Side-chain substitutions in a minibinder against a bacterial TRASH domain protein

The target is a bacterial TRASH domain-containing protein, and the sequence used here may be just one domain of it: MNEIIEDPVCHMKVSSTSFAAEYAGGHYAFCSAQCKERFLANPRLYIGFPGHKAPAQEGKQVIKRRRLLLSDPFDAGQAEQVMNALREMMGILEVSIEGDKLTIKYDLIQVTAEQIADKLASIGANLGGGWIDRLKLSWINNLEEIEISSLEVDNKKCCH

Its binding site is a largely helical surface next to a short stretch of strand. The starting binder has 87 residues: GEAEFRRLLAKFRPLVERLLSRYRERVRAERAAGASEFEARRKAGIAFATDVTEEMDDNQGNPELYAVLFRINGYAMPFLKALMAAQ

Predicted complex (target, then binder):
């Protein structure tokens, strides 16, 4: 069974069984757990309300640039490995690491700061662990959640 | 406590006033463009929280400033979430 359908988050063509999910009577498939997670958190960002195109279907981008501290500085080889891992994620546009400073540019429609932080943790490249660093990340995560939800509300009003 | 927070507010008053002035200007602009009071405050609030995040980026390692900004945002974030839930 090799039906090919489009991932609604990143628009890649994927097998209909790839990270599949059901929502509101529809069948969806994704290139990755990242895209599935984004879809399930805010489905109407990607498939719209009845009678309306979603922001993602209309090509909406929300570009974010963040400067985050890493828990430890990296040598050039470690930095390149981390940057390559991040560049594989959907929605990552630019990434650089200078010592303990990560600068990253991404499209909030496809990826969140929380997902970037989780990716970094999974490869051993944790963000700064001080209480101030943790509060800043929590703030960014809450703000992104609110901003994404606001895009869903605004799109209900932009048909025609 | 409260006395220490008031001291910090006085210390960073020009910054806090700039952030609040931007918020009020954005509410006015959104209202002038036809947004409801509810929509105007939601959009301006998101922009305010974004401005605060940018100040944190520009002042990394300043715990007194972070304490002020977190205290101010501690009122703003629950309010924004309540506005979103009401939609």

The middle of the target's site is hydrophobic, built from Trp139, Ile140, Leu143 and Ile146. Its Lys136 and the strand residue Arg67 put positive charge at one end, while Ser150 and Asp154 make the other end polar. The binder covers this surface with its second and third helices and the loop between them. All structures and effects here are computer predictions, with nothing measured in a laboratory.

The first design carries p.Glu39Gln, in helix 2, and scores about level with the start. Neither the acid nor the amide holds a steady contact with the target, so removing the charge seems to cost little. A contact between binder Gln60 and target Leu69 also lapses. The starting design is kept.

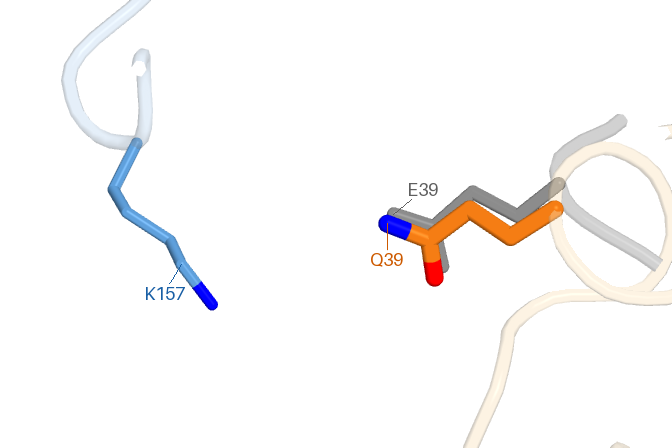
The p.Glu39Gln substitution, with the old side chain in gray, the new one in orange and target Lys157 in blue. The close-ups each come from a single predicted structure, whose polar contacts are dashed; only those that persist from model to model count as bonds in the text.

In helix 3, p.Asn73Phe is predicted to stabilize the complex greatly. Both residues rest against target Trp139, but phenylalanine offers a broad nonpolar ring in place of a small polar amide, which probably suits the indole much better. The backbone of binder Ala49 also gains a hydrogen bond to that tryptophan. This becomes the best design so far.

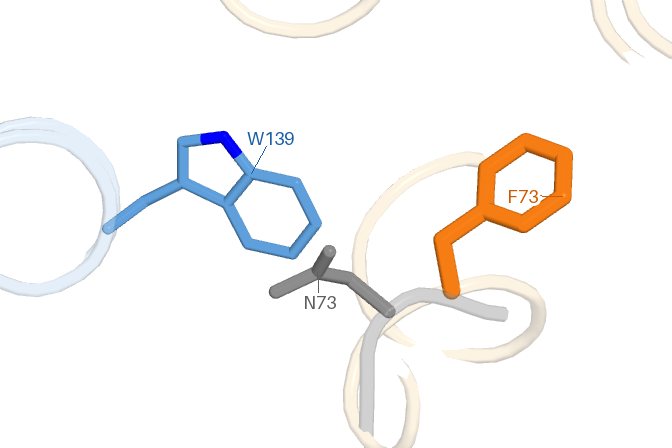
The p.Asn73Phe substitution beside target Trp139.

The loop substitution p.Gln60Phe leaves computed binding essentially unchanged. In the best design so far, the glutamine lies against target Arg67 and hydrogen bonds to its backbone. Phenylalanine gives up that bond and spreads over target Arg67, Leu68, Leu69 and Lys101. The extra packing may only repay the lost bond, and the glutamine stays.

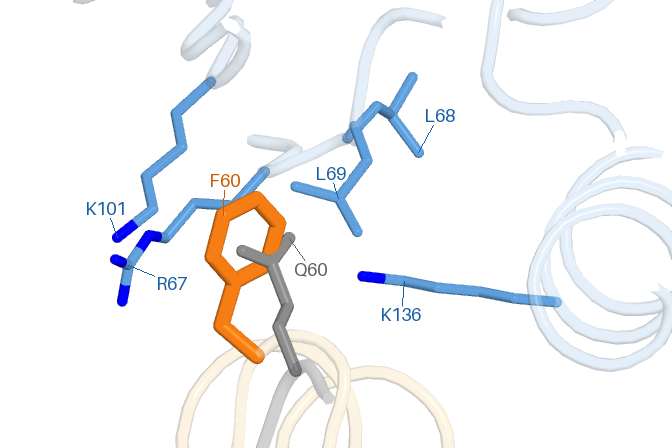
The p.Gln60Phe substitution with target Arg67, Leu68, Leu69 and Lys101.

With p.Phe70Leu + p.Pro78Val, both in helix 3, computed binding goes up sharply. Binder Phe70 leans on target Leu135, whereas the leucine sits against target Ile132, Lys136 and Trp139. Binder position 78 has no steady target contact before or after, but replacing proline restores a backbone hydrogen bond donor and may make the helix more regular. Either substitution, or both, could be responsible.

The wider interface shifts too. Binder Lys43 gains a salt bridge to target Asp154, binder Asp57 a hydrogen bond to the backbone of target Arg67, and binder Phe73 a contact with target Ile140, while binder Ala49 and Val52 let go of target Trp139. Both substitutions join Phe73 in the best design so far.

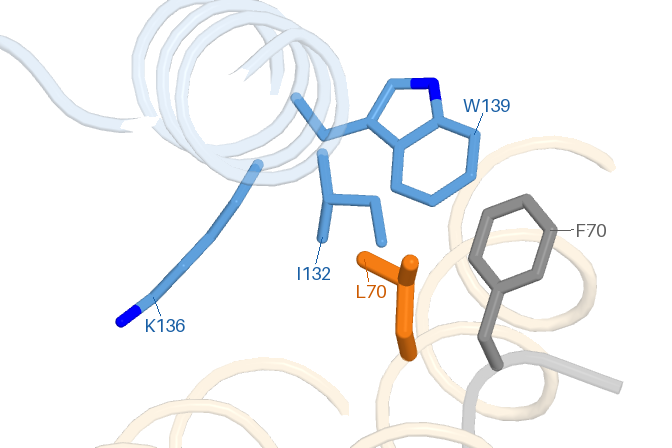
The p.Phe70Leu substitution with target Ile132, Lys136 and Trp139, the old binder laid onto the new pose.

Next, p.Phe73Tyr is predicted to destabilize the complex severely. The phenylalanine nestles among target Trp139, Ile140 and Leu143, and tyrosine would bring a hydroxyl into that oily patch, plausibly with no partner to replace the water it sheds. The variant cannot be placed reliably on the target, so this explanation rests on the old contacts alone. The binder keeps Phe73.

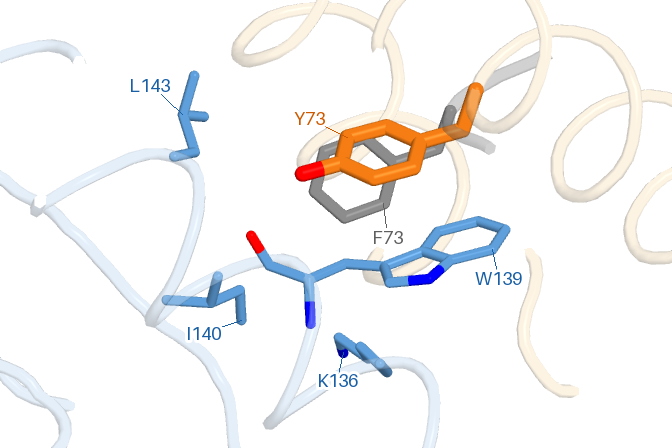
The p.Phe73Tyr substitution with target Lys136, Trp139, Ile140 and Leu143.

Back in the loop, p.Gln60Glu scores about the same as the best design so far. The hydrogen bond to the backbone of target Arg67 gives way to salt bridges with target Arg67 and Lys101, plus packing against that lysine. The charges match, but ion pairs near solvent often gain little because water already solvates them well, which may apply here. The substitution is not carried forward.

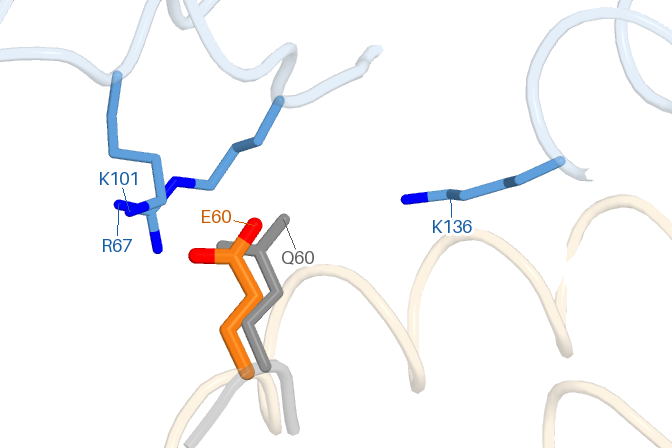
The p.Gln60Glu substitution with target Arg67, Lys101 and Lys136.

The helix 2 substitution p.Met56Glu is predicted to diminish binding greatly. Methionine and glutamate both lie against target Lys136, so the contacts alone do not explain the drop. No salt bridge appears despite the opposite charges, and the carboxylate may be paying for partial burial where a nonpolar chain sits comfortably. Methionine is retained.

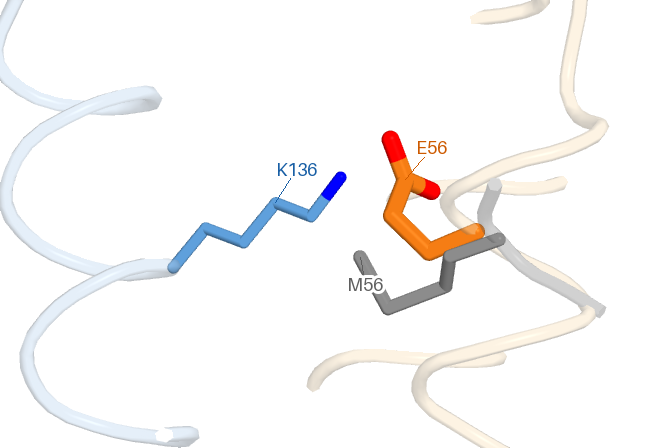
The p.Met56Glu substitution beside target Lys136.

A design with p.Phe73Met + p.Gly74Ile, neighbors in helix 3, scores far below the best design so far. The methionine still touches target Trp139 but loses the ring's contacts with Ile140 and Leu143. The isoleucine presses on the same tryptophan, which glycine only grazes, and binder Lys81 leaves target Asn142. Reduced coverage, crowding by the added bulk, or both could be at fault. Neither substitution is kept.

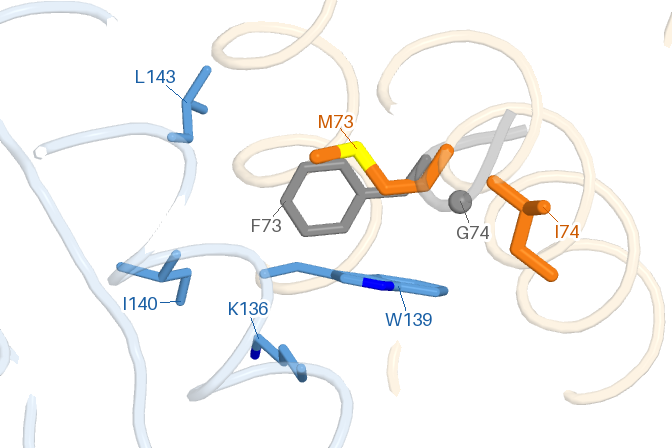
The p.Phe73Met + p.Gly74Ile pair with target Lys136, Trp139, Ile140 and Leu143.

When p.Ile46Phe + p.Met84Leu alters helices 2 and 3 together, computed binding goes down steeply. The phenylalanine keeps isoleucine's contacts with target Ile146 and Glu147 and adds Leu143, while binder residue 84 moves from target Ile146 to Ser150. Some packing is gained elsewhere, but binder Glu39 loses a salt bridge to target Lys157, and binder Arg42 loses its packing on target Ser150 and its salt bridge to Asp154. The pair may unseat this end of the interface, though the blame cannot be divided, and it is set aside.

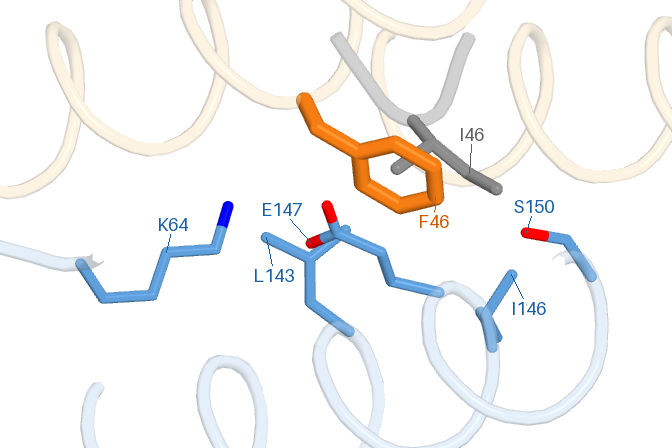
The p.Ile46Phe substitution with target Leu143, Ile146, Glu147 and Ser150.

The helix 3 pair p.Tyr66Leu + p.Met84Arg is predicted to destabilize the complex. Binder Tyr66 hydrogen bonds to target Lys136, whereas leucine finds no lasting partner. The arginine trades methionine's packing on target Ile146 for a salt bridge to target Glu145 and a hydrogen bond to target Ser149. This design alone cannot show which change is costly, and neither is adopted.

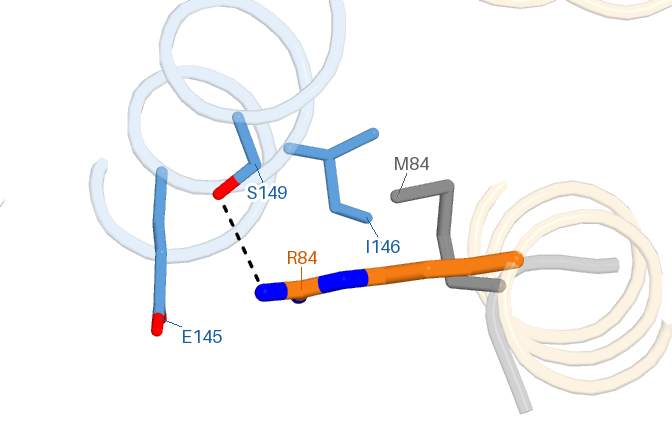
The p.Met84Arg substitution with target Glu145, Ile146 and Ser149.

Combining p.Asp57Trp + p.Phe73Leu gives a design that scores far below the best design so far. Binder Asp57, in helix 2, rests on target Arg67, hydrogen bonds to its backbone and forms a salt bridge with target Lys136. Tryptophan removes that charge and adds bulk, while leucine takes the aromatic ring away from the hydrophobic patch. Either could hurt, but the modelled complex is too uncertain to show new contacts. Both are discarded.

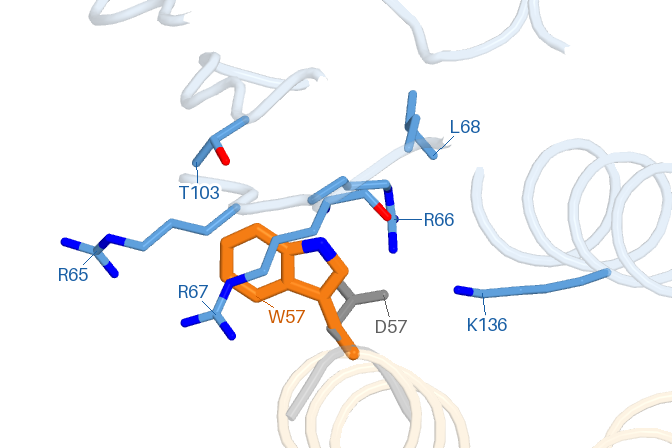
The p.Asp57Trp substitution with target Arg65, Arg66, Arg67 and Lys136, the variant laid onto the earlier design's pose.

In helix 2, p.Ile46Leu is predicted to diminish binding. Both isomers touch target Ile146 and Glu147, so the contacts offer no explanation. Isoleucine branches closer to the backbone and may simply fit this space more snugly. It stays in place.

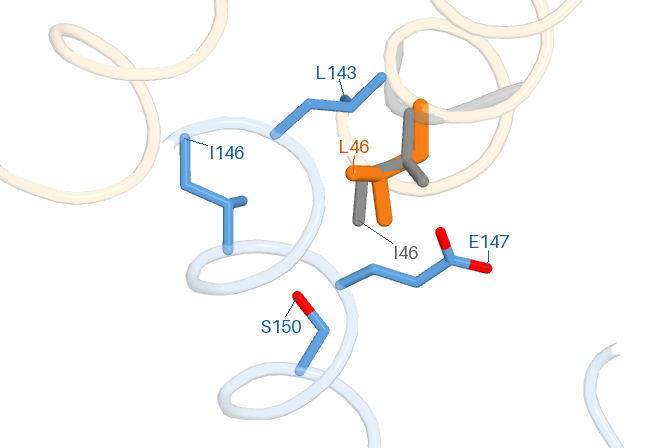
The p.Ile46Leu substitution with target Leu143, Ile146, Glu147 and Ser150.

With p.Tyr66Leu alone, computed binding goes down. Again the hydrogen bond to target Lys136 disappears, and the shorter, nonpolar leucine puts no steady contact in its place. This substitution could therefore account for the earlier loss alongside p.Met84Arg, whose new polar contacts do not rescue it. The tyrosine remains.

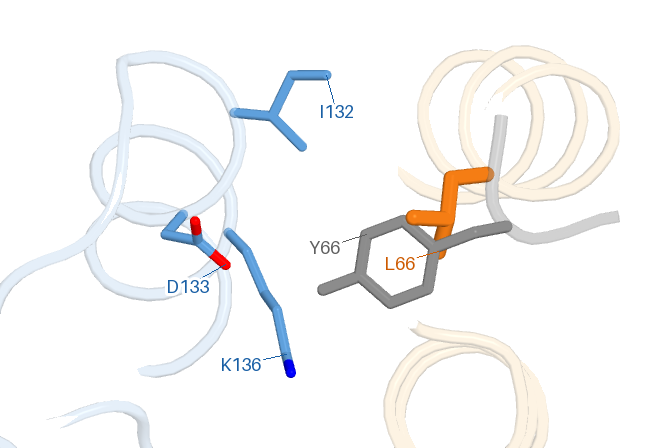
The p.Tyr66Leu substitution with target Ile132, Asp133 and Lys136.

The helix 2 substitution p.Lys43Arg makes no appreciable difference to predicted binding. Either side chain forms a salt bridge with target Asp154, suggesting that the shape of the positive group matters little here. Lysine is kept.

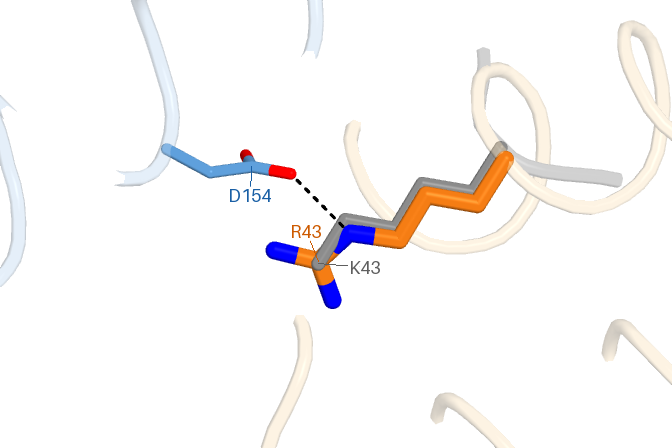
The p.Lys43Arg substitution beside target Asp154.

A design carrying p.Glu39Gln + p.Lys81Gln scores on a par with the best design so far. Unlike at the start, binder Glu39 now has a salt bridge with target Lys157 to lose, and its replacement only brushes target Asp154. In helix 3, binder residue 81 switches from packing against target Asn142 to hydrogen bonding with it, and binder Leu70 slips off target Ile132. These effects may be small or may cancel, and the pair is not carried forward.

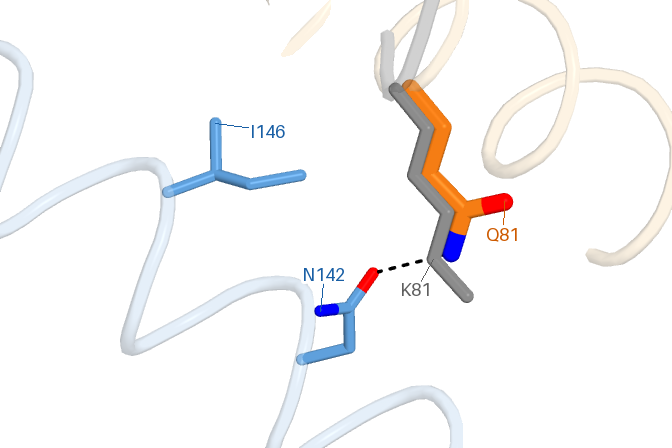
The p.Lys81Gln substitution with target Asn142 and Ile146.

The substitution p.Ile46Lys is predicted to destabilize the complex strongly. The isoleucine lies against target Ile146 and Glu147, and that glutamate might seem to invite a positive partner. No dependable arrangement of the complex emerges with lysine, however, perhaps because this spot needs compact nonpolar packing that a flexible, charged chain cannot supply. Isoleucine is retained.

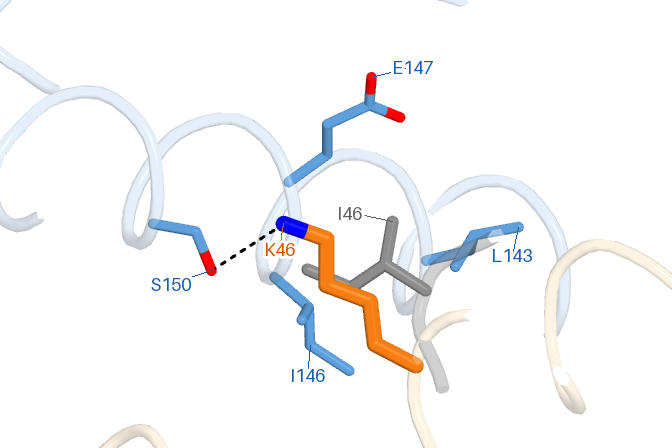
The p.Ile46Lys substitution with target Leu143, Ile146, Glu147 and Ser150.

The best design overall carries p.Phe70Leu + p.Asn73Phe + p.Pro78Val. It scores far above the start, and its interface is predicted with confidence. Its sequence is: GEAEFRRLLAKFRPLVERLLSRYRERVRAERAAGASEFEARRKAGIAFATDVTEEMDDNQGNPELYAVLLRIFGYAMVFLKALMAAQ

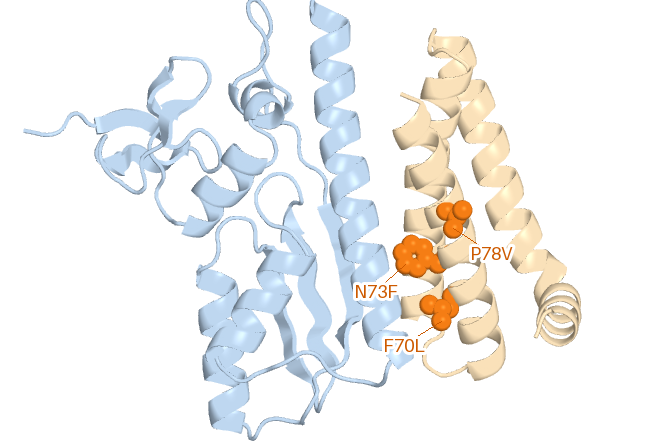
The whole final complex, with the target in pale blue, the binder in pale orange and the side chains that differ from the start as orange spheres.

Against this target, the predictions favor a closely fitted nonpolar center. Binder Phe73 covers target Trp139, Ile140 and Leu143, flanked by binder Leu70 and Met77, although the benefit of Leu70 is seen only together with Val78. Along helix 2, they favor isoleucine at position 46, against target Ile146 and Glu147, and methionine over glutamate at position 56, against target Lys136.

Around that center, the predictions favor keeping binder Tyr66, which hydrogen bonds to target Lys136. The preferred design also matches charge at both ends, with binder Asp57 and Asp58 facing target Lys136 and Arg67, and binder Arg42 and Lys43 facing target Asp154, though no design isolates the value of those charges. Binder positions 39, 43, 60 and 81 accept the substitutions tried without a computed gain. The things to avoid are a polar group at binder position 73, lysine or even leucine at 46, glutamate at 56 and leucine at 66. A nearby opposite charge on the target is not reason enough to replace a side chain that already packs well.